Designing a minibinder for a Foxunavirus phage tail assembly protein

The target, a Foxunavirus phage tail assembly protein or possibly one domain of it: MNDNKLPDYLTESEGSVNIKLSRQADIAGAKVQTLKMREPLVRDDEAAQLSANGNGTAYEMTLFANLLDVSVDDLRNLTTRDYRRIAAAYGRFTD

The starting binder, 91 residues long: MDREKLKRKIEKLLERLERIEERVEELDIKDKEMKEKRLGRFEEAKREIKELLEEIDDEEDLWAIYEEYVHLRIHVHSYAWLLRKLEREMQ

Computed backbone of the complex, before any changes:
């Protein structure tokens, strides 16, 4: 991961990562082909941990929804392929 | 993508989960049903990490391995938080 190369669906910018989806997704009633994940802060992690109370899936979904500024339902409607792209984007911030 | 570096990250993740499991086992948790449920989830996660270690040697798409690694790392991080919470409650 510490390489200069990214998978073809990620583009880094200052303080965020853009994610190209493999197909259009419905986000807040709009069709989109990309999502943008902001850099996680300590308070983002703290909030997700408290909300999830040790449930790994709830922690992940809450954290990603906050960082992407989408709803958990929006995440649940993504293909598993696109959801895994989001996980890779998160990995860019954490080494 | 460096296969050996990614493999080492996955190995370290397994070690971290094993340490979390050991510490949870040692706690005198009164709610035995909750303890058993959490340990079952740790065992499932360990199995998934071990499967990923088996796949990485032959998998050409290392980004697919990395995606799964990040997913598993996030869950282990949640388990580490749970361990710290349980330890505070037992003081």
């Amino acid at each position: 991961m510490n390489d200069n190369k990214l998978p073809d669906y990620l583009t880094e910018s200052e303080g965020s990562v853009n994610i190209k989806l493999s197909r259009q997704a419905d986000i807040a009633g709009a069709k989109v082909q990309t999502l943008k994940m902001r850099e996680p802060l300590v308070r983002d992690d703290e909030a997700a941990q408290l909300s999830a109370n040790g449930n790994g899936t709830a922690y992940e979904m809450t954290l990603f929804a906050n960082l992407l500024d989408v709803s958990v339902d929006d995440l649940r409607n993504l293909t598993t392929r696109d959801y895994r792209r989001i996980a890779a984007a998160y990995g860019r911030f954490t080494d | 993508m460096d296969r050996e570096k990614l493999k080492r990250k996955i190995e370290k993740l397994l070690e971290r989960l094993e340490r979390i499991e050991e510490r949870v086992e040692e706690l005198d948790i009164k709610d035995k049903e909750m303890k058993e449920k959490r340990l079952g989830r740790f065992e499932e996660a360990k199995r998934e990490i071990k499967e990923l270690l088996e796949e990485i040697d032959d998998e050409e798409d290392l980004w697919a391995i990395y995606e799964e690694y990040v997913h598993l790392r996030i869950h282990v991080h949640s388990y580490a938080w749970l361990l710290r919470k349980l330890e505070r409650e037992m003081q």

The binder lays its third helix across two stretches of the target. One runs from Gln49 to Phe64 and includes the Asn53–Gly54–Asn55 loop; the other runs from Arg84 to the chain's end. The target's N-terminal segment borders the site. Every structure and outcome here is computed, and none is measured.

Round 1. Q: Binder Tyr66, in helix 3, rests against target Met1, Ala88 and Gly91 and hydrogen-bonds to the Gly91 backbone. Is Y66F likely to strengthen binding? A: No, it probably weakens it greatly. Phe66 touches target Gly91 and Asp95 but loses the other contacts. The missing hydroxyl may have held the ring in place.

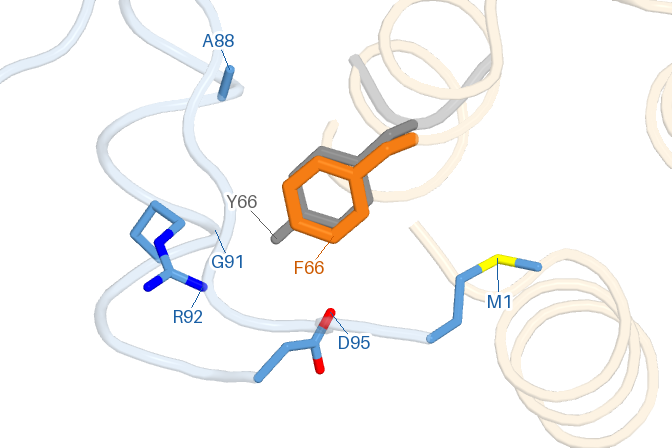
Y66F near target Met1, Ala88, Gly91 and Asp95, with the old side chain gray, the new one orange and target residues blue. The close-ups each come from a single predicted structure, whose polar contacts are dashed; the text follows the consensus of the predictions, so the two can differ.

Round 2. Q: Binder Arg73, in helix 3, hydrogen-bonds to target Thr94. What verdict describes the predicted effect of R73T on binding? A: Decline. The drop is large. Thr73 has no lasting target contact, and the binder's salt bridge to target Arg84 also goes. Threonine is probably too short to reach.

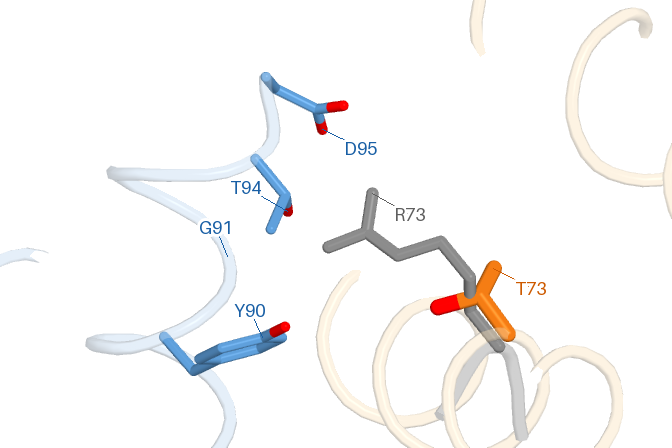
R73T beside target Thr94 and Asp95.

Round 3. Q: Binder Leu82, late in helix 3, lies against target Gly54. True or false: L82F changes predicted binding very little. A: False; it improves, and L82F is carried forward. Phe82 covers target Asn53 as well as Gly54, and binder Lys85 gains a hydrogen bond to Asn53. A flat ring plausibly suits the backbone that glycine leaves exposed.

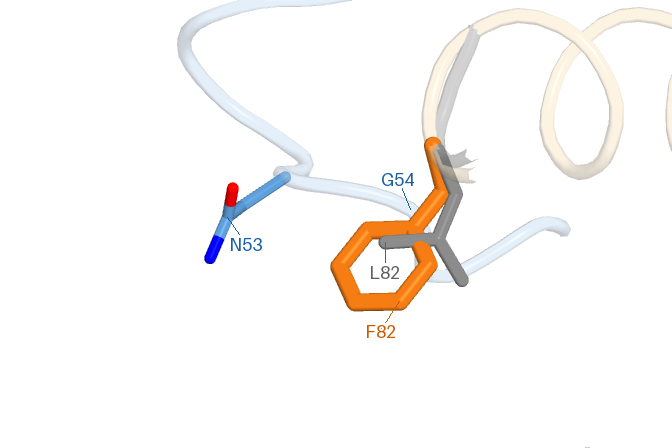
L82F beside target Asn53 and Gly54.

Round 4. Q: Binder Glu67, in helix 3, hydrogen-bonds to target Tyr9 and lies against target Arg84, forming a salt bridge. Is the E67D variant predicted to bind more tightly than the best design so far? A: No, far less tightly. Its placement is too uncertain to read contacts from. Aspartate holds its charge nearer the backbone and suits helices poorly, either of which might matter.

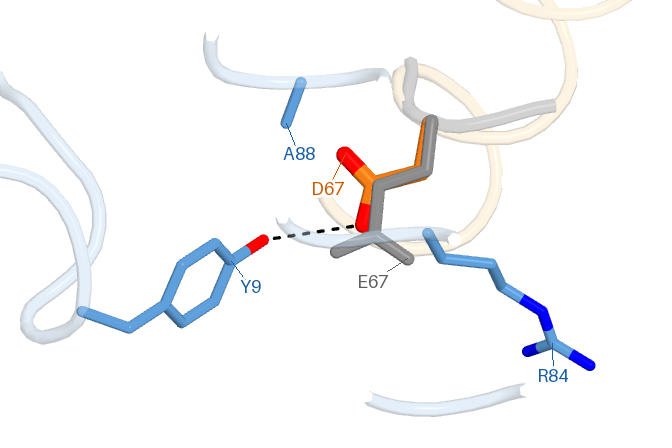
E67D near target Tyr9, Arg84 and Ala88.

Round 5. Q: Binder Tyr66 now touches target Met1, Ala88, Gly91 and Asp95, hydrogen-bonding to the last two. Is Y66W worth pursuing? A: No, it is predicted to bind much worse. Trp66 still touches Gly91 and Asp95 but forms neither hydrogen bond, and new salt bridges from binder Lys5 and Lys9 do not compensate. Tyrosine's shape and hydroxyl seem to matter more than an aromatic ring as such.

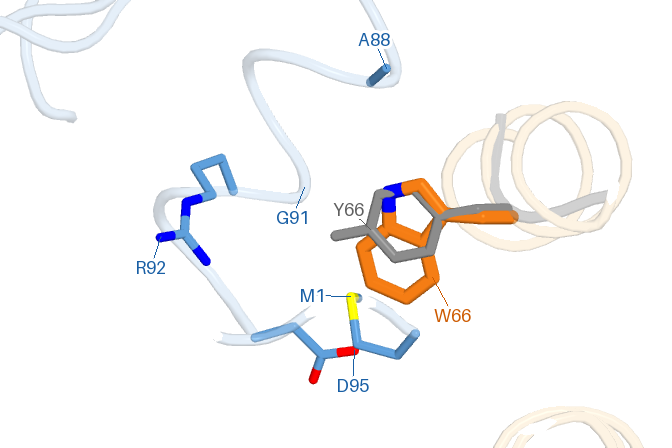
Y66W near target Met1, Ala88, Gly91 and Asp95.

Round 6. Q: Binder Ile74, midway along helix 3, nestles among target Tyr59, Glu60, Phe64 and Tyr90. Is I74T likely to harm binding? A: No, it is likely beneficial, and it is kept. Thr74 gives up Phe64 but hydrogen-bonds to Glu60, against which binder His71 and His75 now also settle. A hydroxyl probably suits that carboxylate better than hydrocarbon does. The gain comes even though binder Glu67 loses its salt bridge.

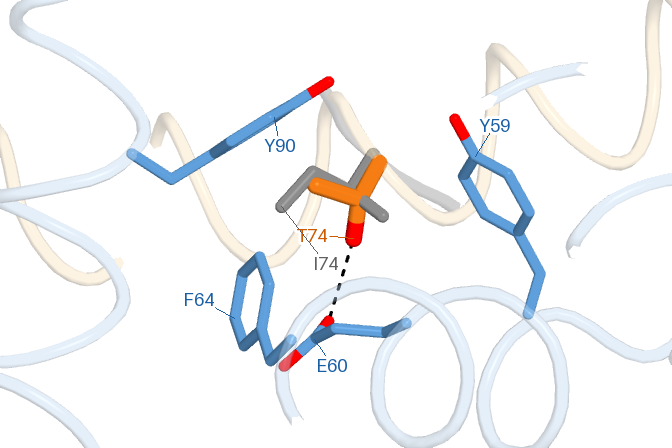
I74T among target Tyr59, Glu60, Phe64 and Tyr90.

Round 7. Q: Binder Asp57, in helix 2, makes no lasting contact with the target. Is D57E likely to strengthen binding? A: No, it is probably neutral, and it is not kept. Glu57 carries the same charge and also stays clear of the target, which presumably explains the result.

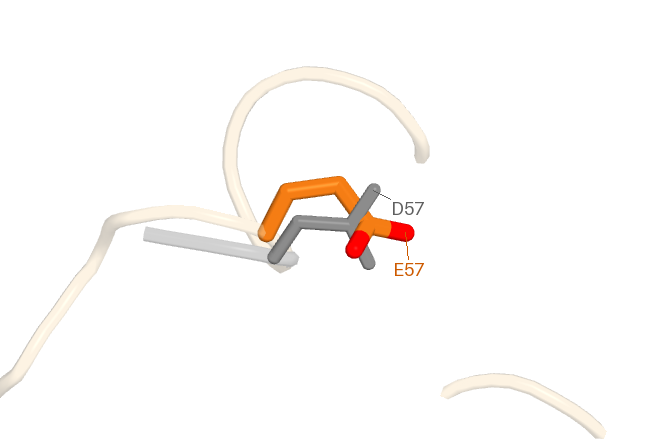
D57E, with no target residue close enough to draw.

Round 8. Q: Binder Arg41, in helix 2, only grazes target Asn55. What does R41Y do to predicted binding? A: Improvement. The variant becomes the best design so far. Tyr41 merely brushes target Gly54 and Asn55, so the contacts do little to explain the gain.

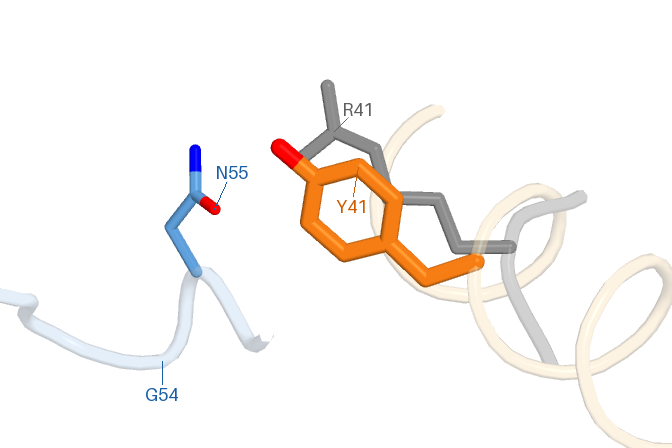
R41Y near target Gly54 and Asn55.

Round 9. Q: Binder Leu6, in helix 1, has no regular target partner. True or false: L6W changes predicted binding very little. A: True, and Leu6 stays. Trp6 reaches target Met1, and binder Tyr41 engages target Gly54 and Asn55, but binder Tyr66 loses its hydrogen bonds. The gains and losses may cancel.

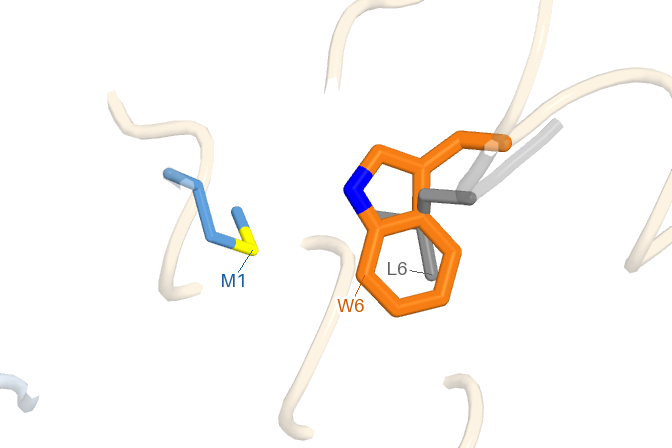
L6W beside target Met1.

Round 10. Q: Binder Lys85, near the end of helix 3, hydrogen-bonds to target Asn53. Is the K85T variant expected to bind more tightly than the best design so far? A: No, less tightly. Thr85 makes no lasting target contact, and binder Phe82 also slips off Asn53. The short side chain probably leaves this end of the helix less well attached.

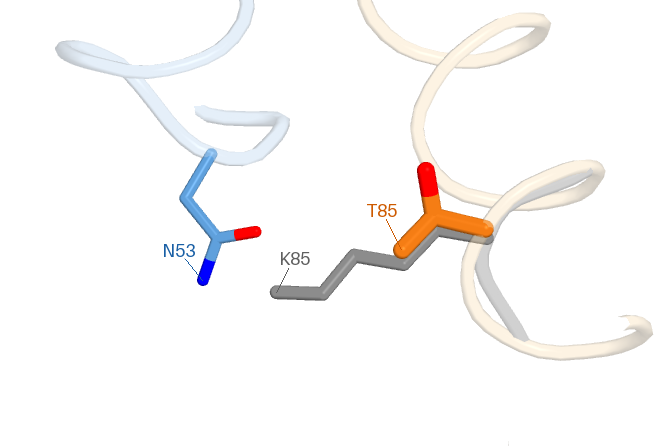
K85T near target Asn53.

Round 11. Q: Binder Trp81, in helix 3, spans target Gln49, Leu50 and Asn53. Is W81Y worth pursuing? A: No, its computed binding is far worse. Tyr81 retains only Gln49. A single ring seems too small to cover the patch, including the hydrophobic Leu50.

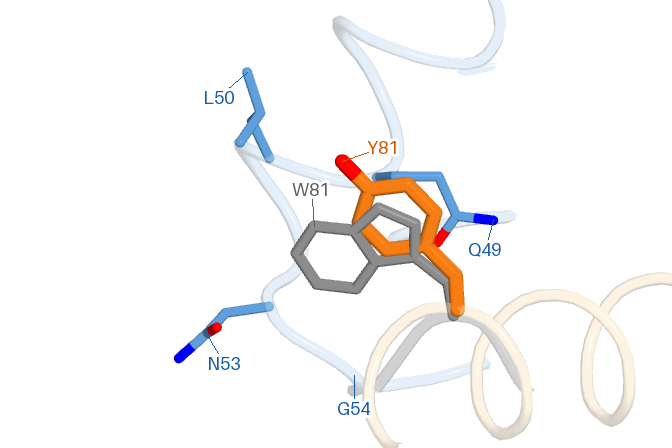
W81Y near target Gln49, Leu50 and Asn53.

Round 12. Q: Binder Phe82 covers target Asn53 and Gly54. Is F82V likely to harm binding? A: Yes, likely by a wide margin. Val82 touches only Gly54. Together with the leucine comparison, this suggests that the position rewards a side chain broad enough to cover both loop residues.

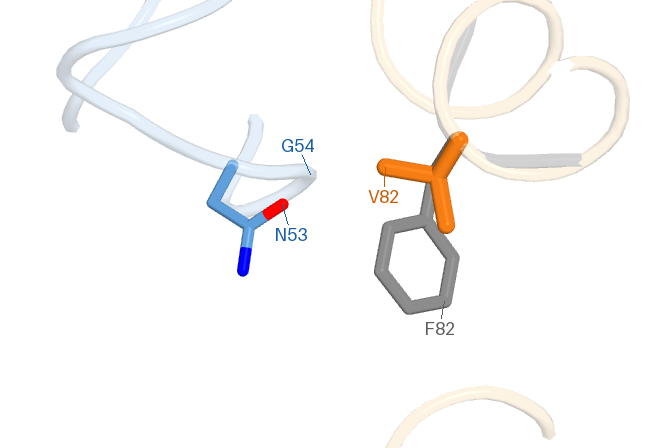
F82V beside target Asn53 and Gly54.

Round 13. Q: Binder Arg38, in helix 2, hydrogen-bonds to the backbone of target Asn53 and Gly54, while binder Glu67 bonds to target Tyr9 and touches Arg84. Are R38Q and E67A together likely to strengthen binding? A: Yes, likely, and both are carried forward. Gln38 keeps the bond to Gly54, and Ala67 still touches Arg84. Binder Tyr41 gains a hydrogen bond to target Asn55, and binder Trp63 reaches target Arg92. Neither substitution can be credited alone, but position 67 evidently does not need an acid, so the trouble in round 4 may be specific to aspartate.

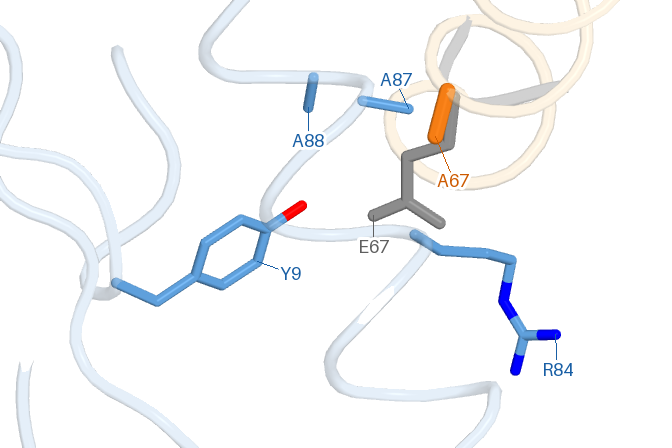
E67A near target Tyr9, Arg84, Ala87 and Ala88.

Round 14. Q: Binder Arg73 now hydrogen-bonds to target Thr94 and forms a salt bridge with Asp95. What verdict describes the modelled effect of R73L on binding? A: None. Arg73 stays. Leu73 trades those polar bonds for packing against Thr94. Set beside threonine, this suggests that reaching the target matters more here than charge.

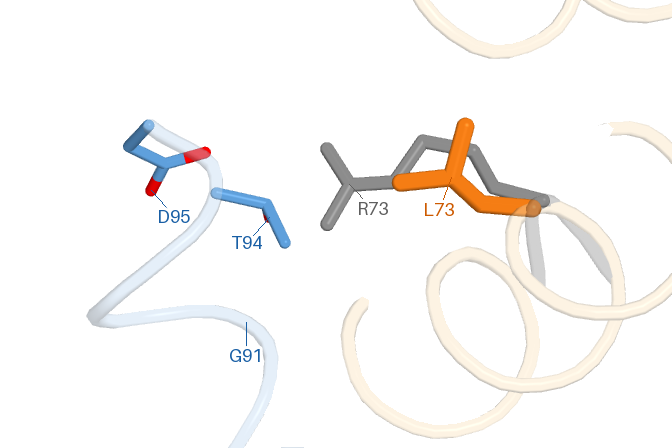
R73L beside target Gly91, Thr94 and Asp95.

Round 15. Q: Binder Lys30, in a loop, has no lasting target contact, and binder Ser78, in helix 3, touches target Tyr59. True or false: K30E with S78N changes predicted binding very little. A: True, and neither is kept. Glu30 stays clear of the target. Asn78 keeps Tyr59, adds target Gly54 and Gly56, and hydrogen-bonds to Gln49 and the Gly56 backbone. Binder Lys85, however, loses its bond to target Asn53.

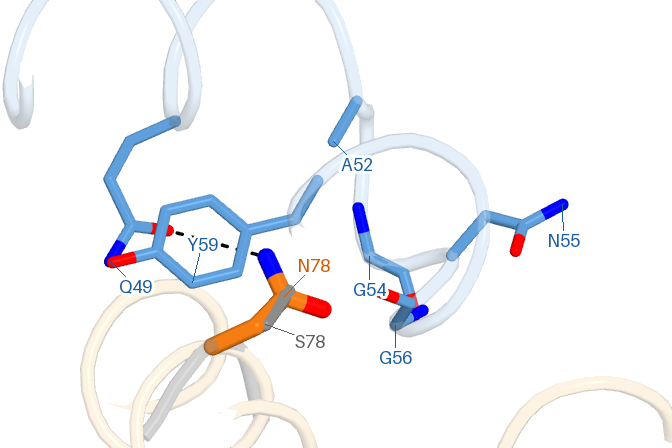
S78N among target Gln49, Gly54, Gly56 and Tyr59.

Round 16. Q: Binder Ser78 still touches target Tyr59. With S78N alone, is the variant predicted to bind more tightly than the best design so far? A: No, about as tightly, so Ser78 stays. Asn78 makes the same new contacts, and the Lys85 bond is again lost, so K30E seems to have hidden no benefit. The lost bond, or the cost of stripping water from an amide, may offset the additions.

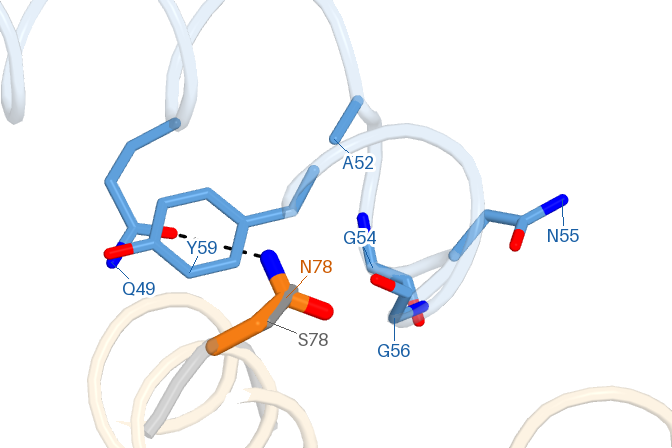
S78N among target Gln49, Ala52, Gly54, Asn55, Gly56 and Tyr59.

Round 17. Q: Binder Val70, in helix 3, sits against target Ala87, Tyr90 and Gly91, and binder Arg73 bonds to target Thr94 and Asp95. Is V70A with R73L worth pursuing? A: Not for binding, which is predicted to be about unchanged. Ala70 only skims valine's partners, and Leu73 rests on Thr94. New contacts, from binder Lys9 to target Asp95 and binder Tyr66 to target Arg92, may compensate. Since R73L alone is neutral, alanine appears tolerated, at least in this pairing.

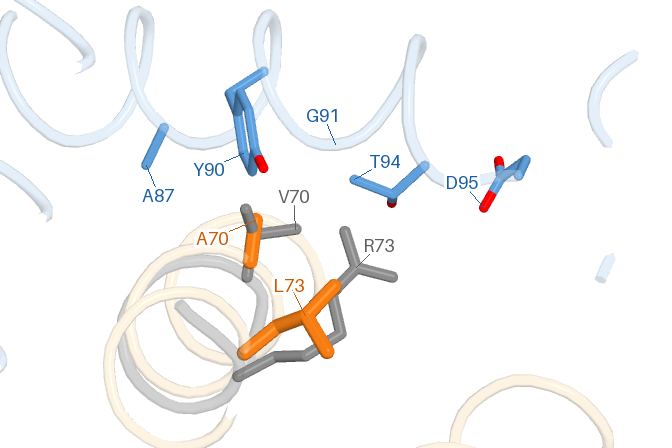
V70A and R73L near target Ala87, Tyr90, Gly91, Thr94 and Asp95.

Round 18. Q: In helix 2, binder Leu39 has no lasting target contact, while binder Tyr41 lies against target Asn55 and hydrogen-bonds to it. Is L39F with Y41R likely to harm binding? A: No, it is likely neutral, and the pair is not kept. Phe39 finds no target partner, and Arg41 touches Asn55 without the hydrogen bond. Tyrosine's earlier advantage may depend on its surroundings, or L39F may mask a loss.

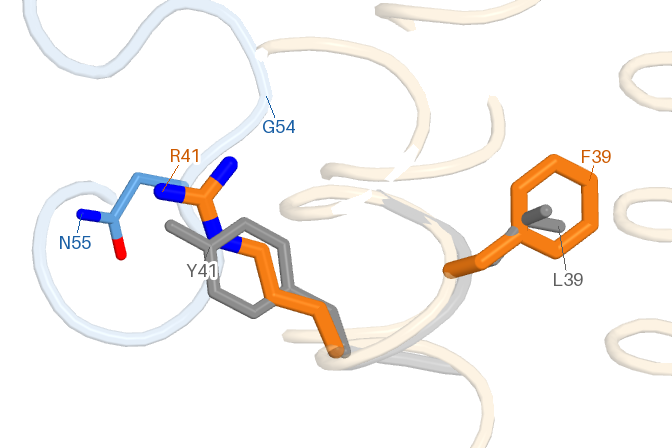
Y41R and L39F near target Gly54 and Asn55.

The best design overall comes from round 13 and carries R38Q, R41Y, E67A, I74T and L82F. It has a confidently modelled interface and is predicted to bind far better than the starting design.

Its sequence: MDREKLKRKIEKLLERLERIEERVEELDIKDKEMKEKQLGYFEEAKREIKELLEEIDDEEDLWAIYAEYVHLRTHVHSYAWFLRKLEREMQ

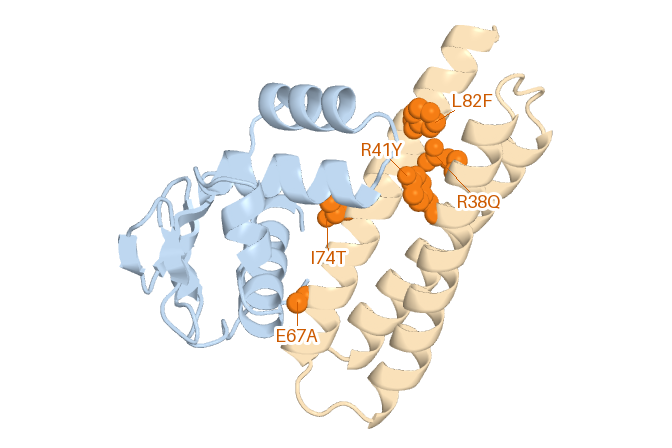
The whole final complex, with the target pale blue, the binder pale orange and side chains that differ from the start as orange spheres.

The predictions favor a binder whose third helix carries the interface, with well-matched aromatics toward both ends. These are Tyr66, hydrogen-bonding to target Gly91 and Asp95; Trp81, covering target Gln49 and Leu50; and Phe82, lying over target Asn53 and Gly54. Between them, they favor a small polar Thr74 facing target Glu60, which binder His71 and His75 also engage, though neither histidine is varied.

Binder position 73 seems to need enough reach to meet target Thr94, whether from arginine or leucine, and Lys85 is favored for its reach to target Asn53. Gln38 and Ala67 are supported only as a pair, and the case for Tyr41 is less firm. Binder positions 70 and 78 show some latitude.

The predictions argue against phenylalanine or tryptophan at binder position 66, aspartate at 67, threonine at 73 or 85, and smaller side chains at 81 or 82. Extra contacts alone, as with Trp6 or Asn78, bring no computed gain.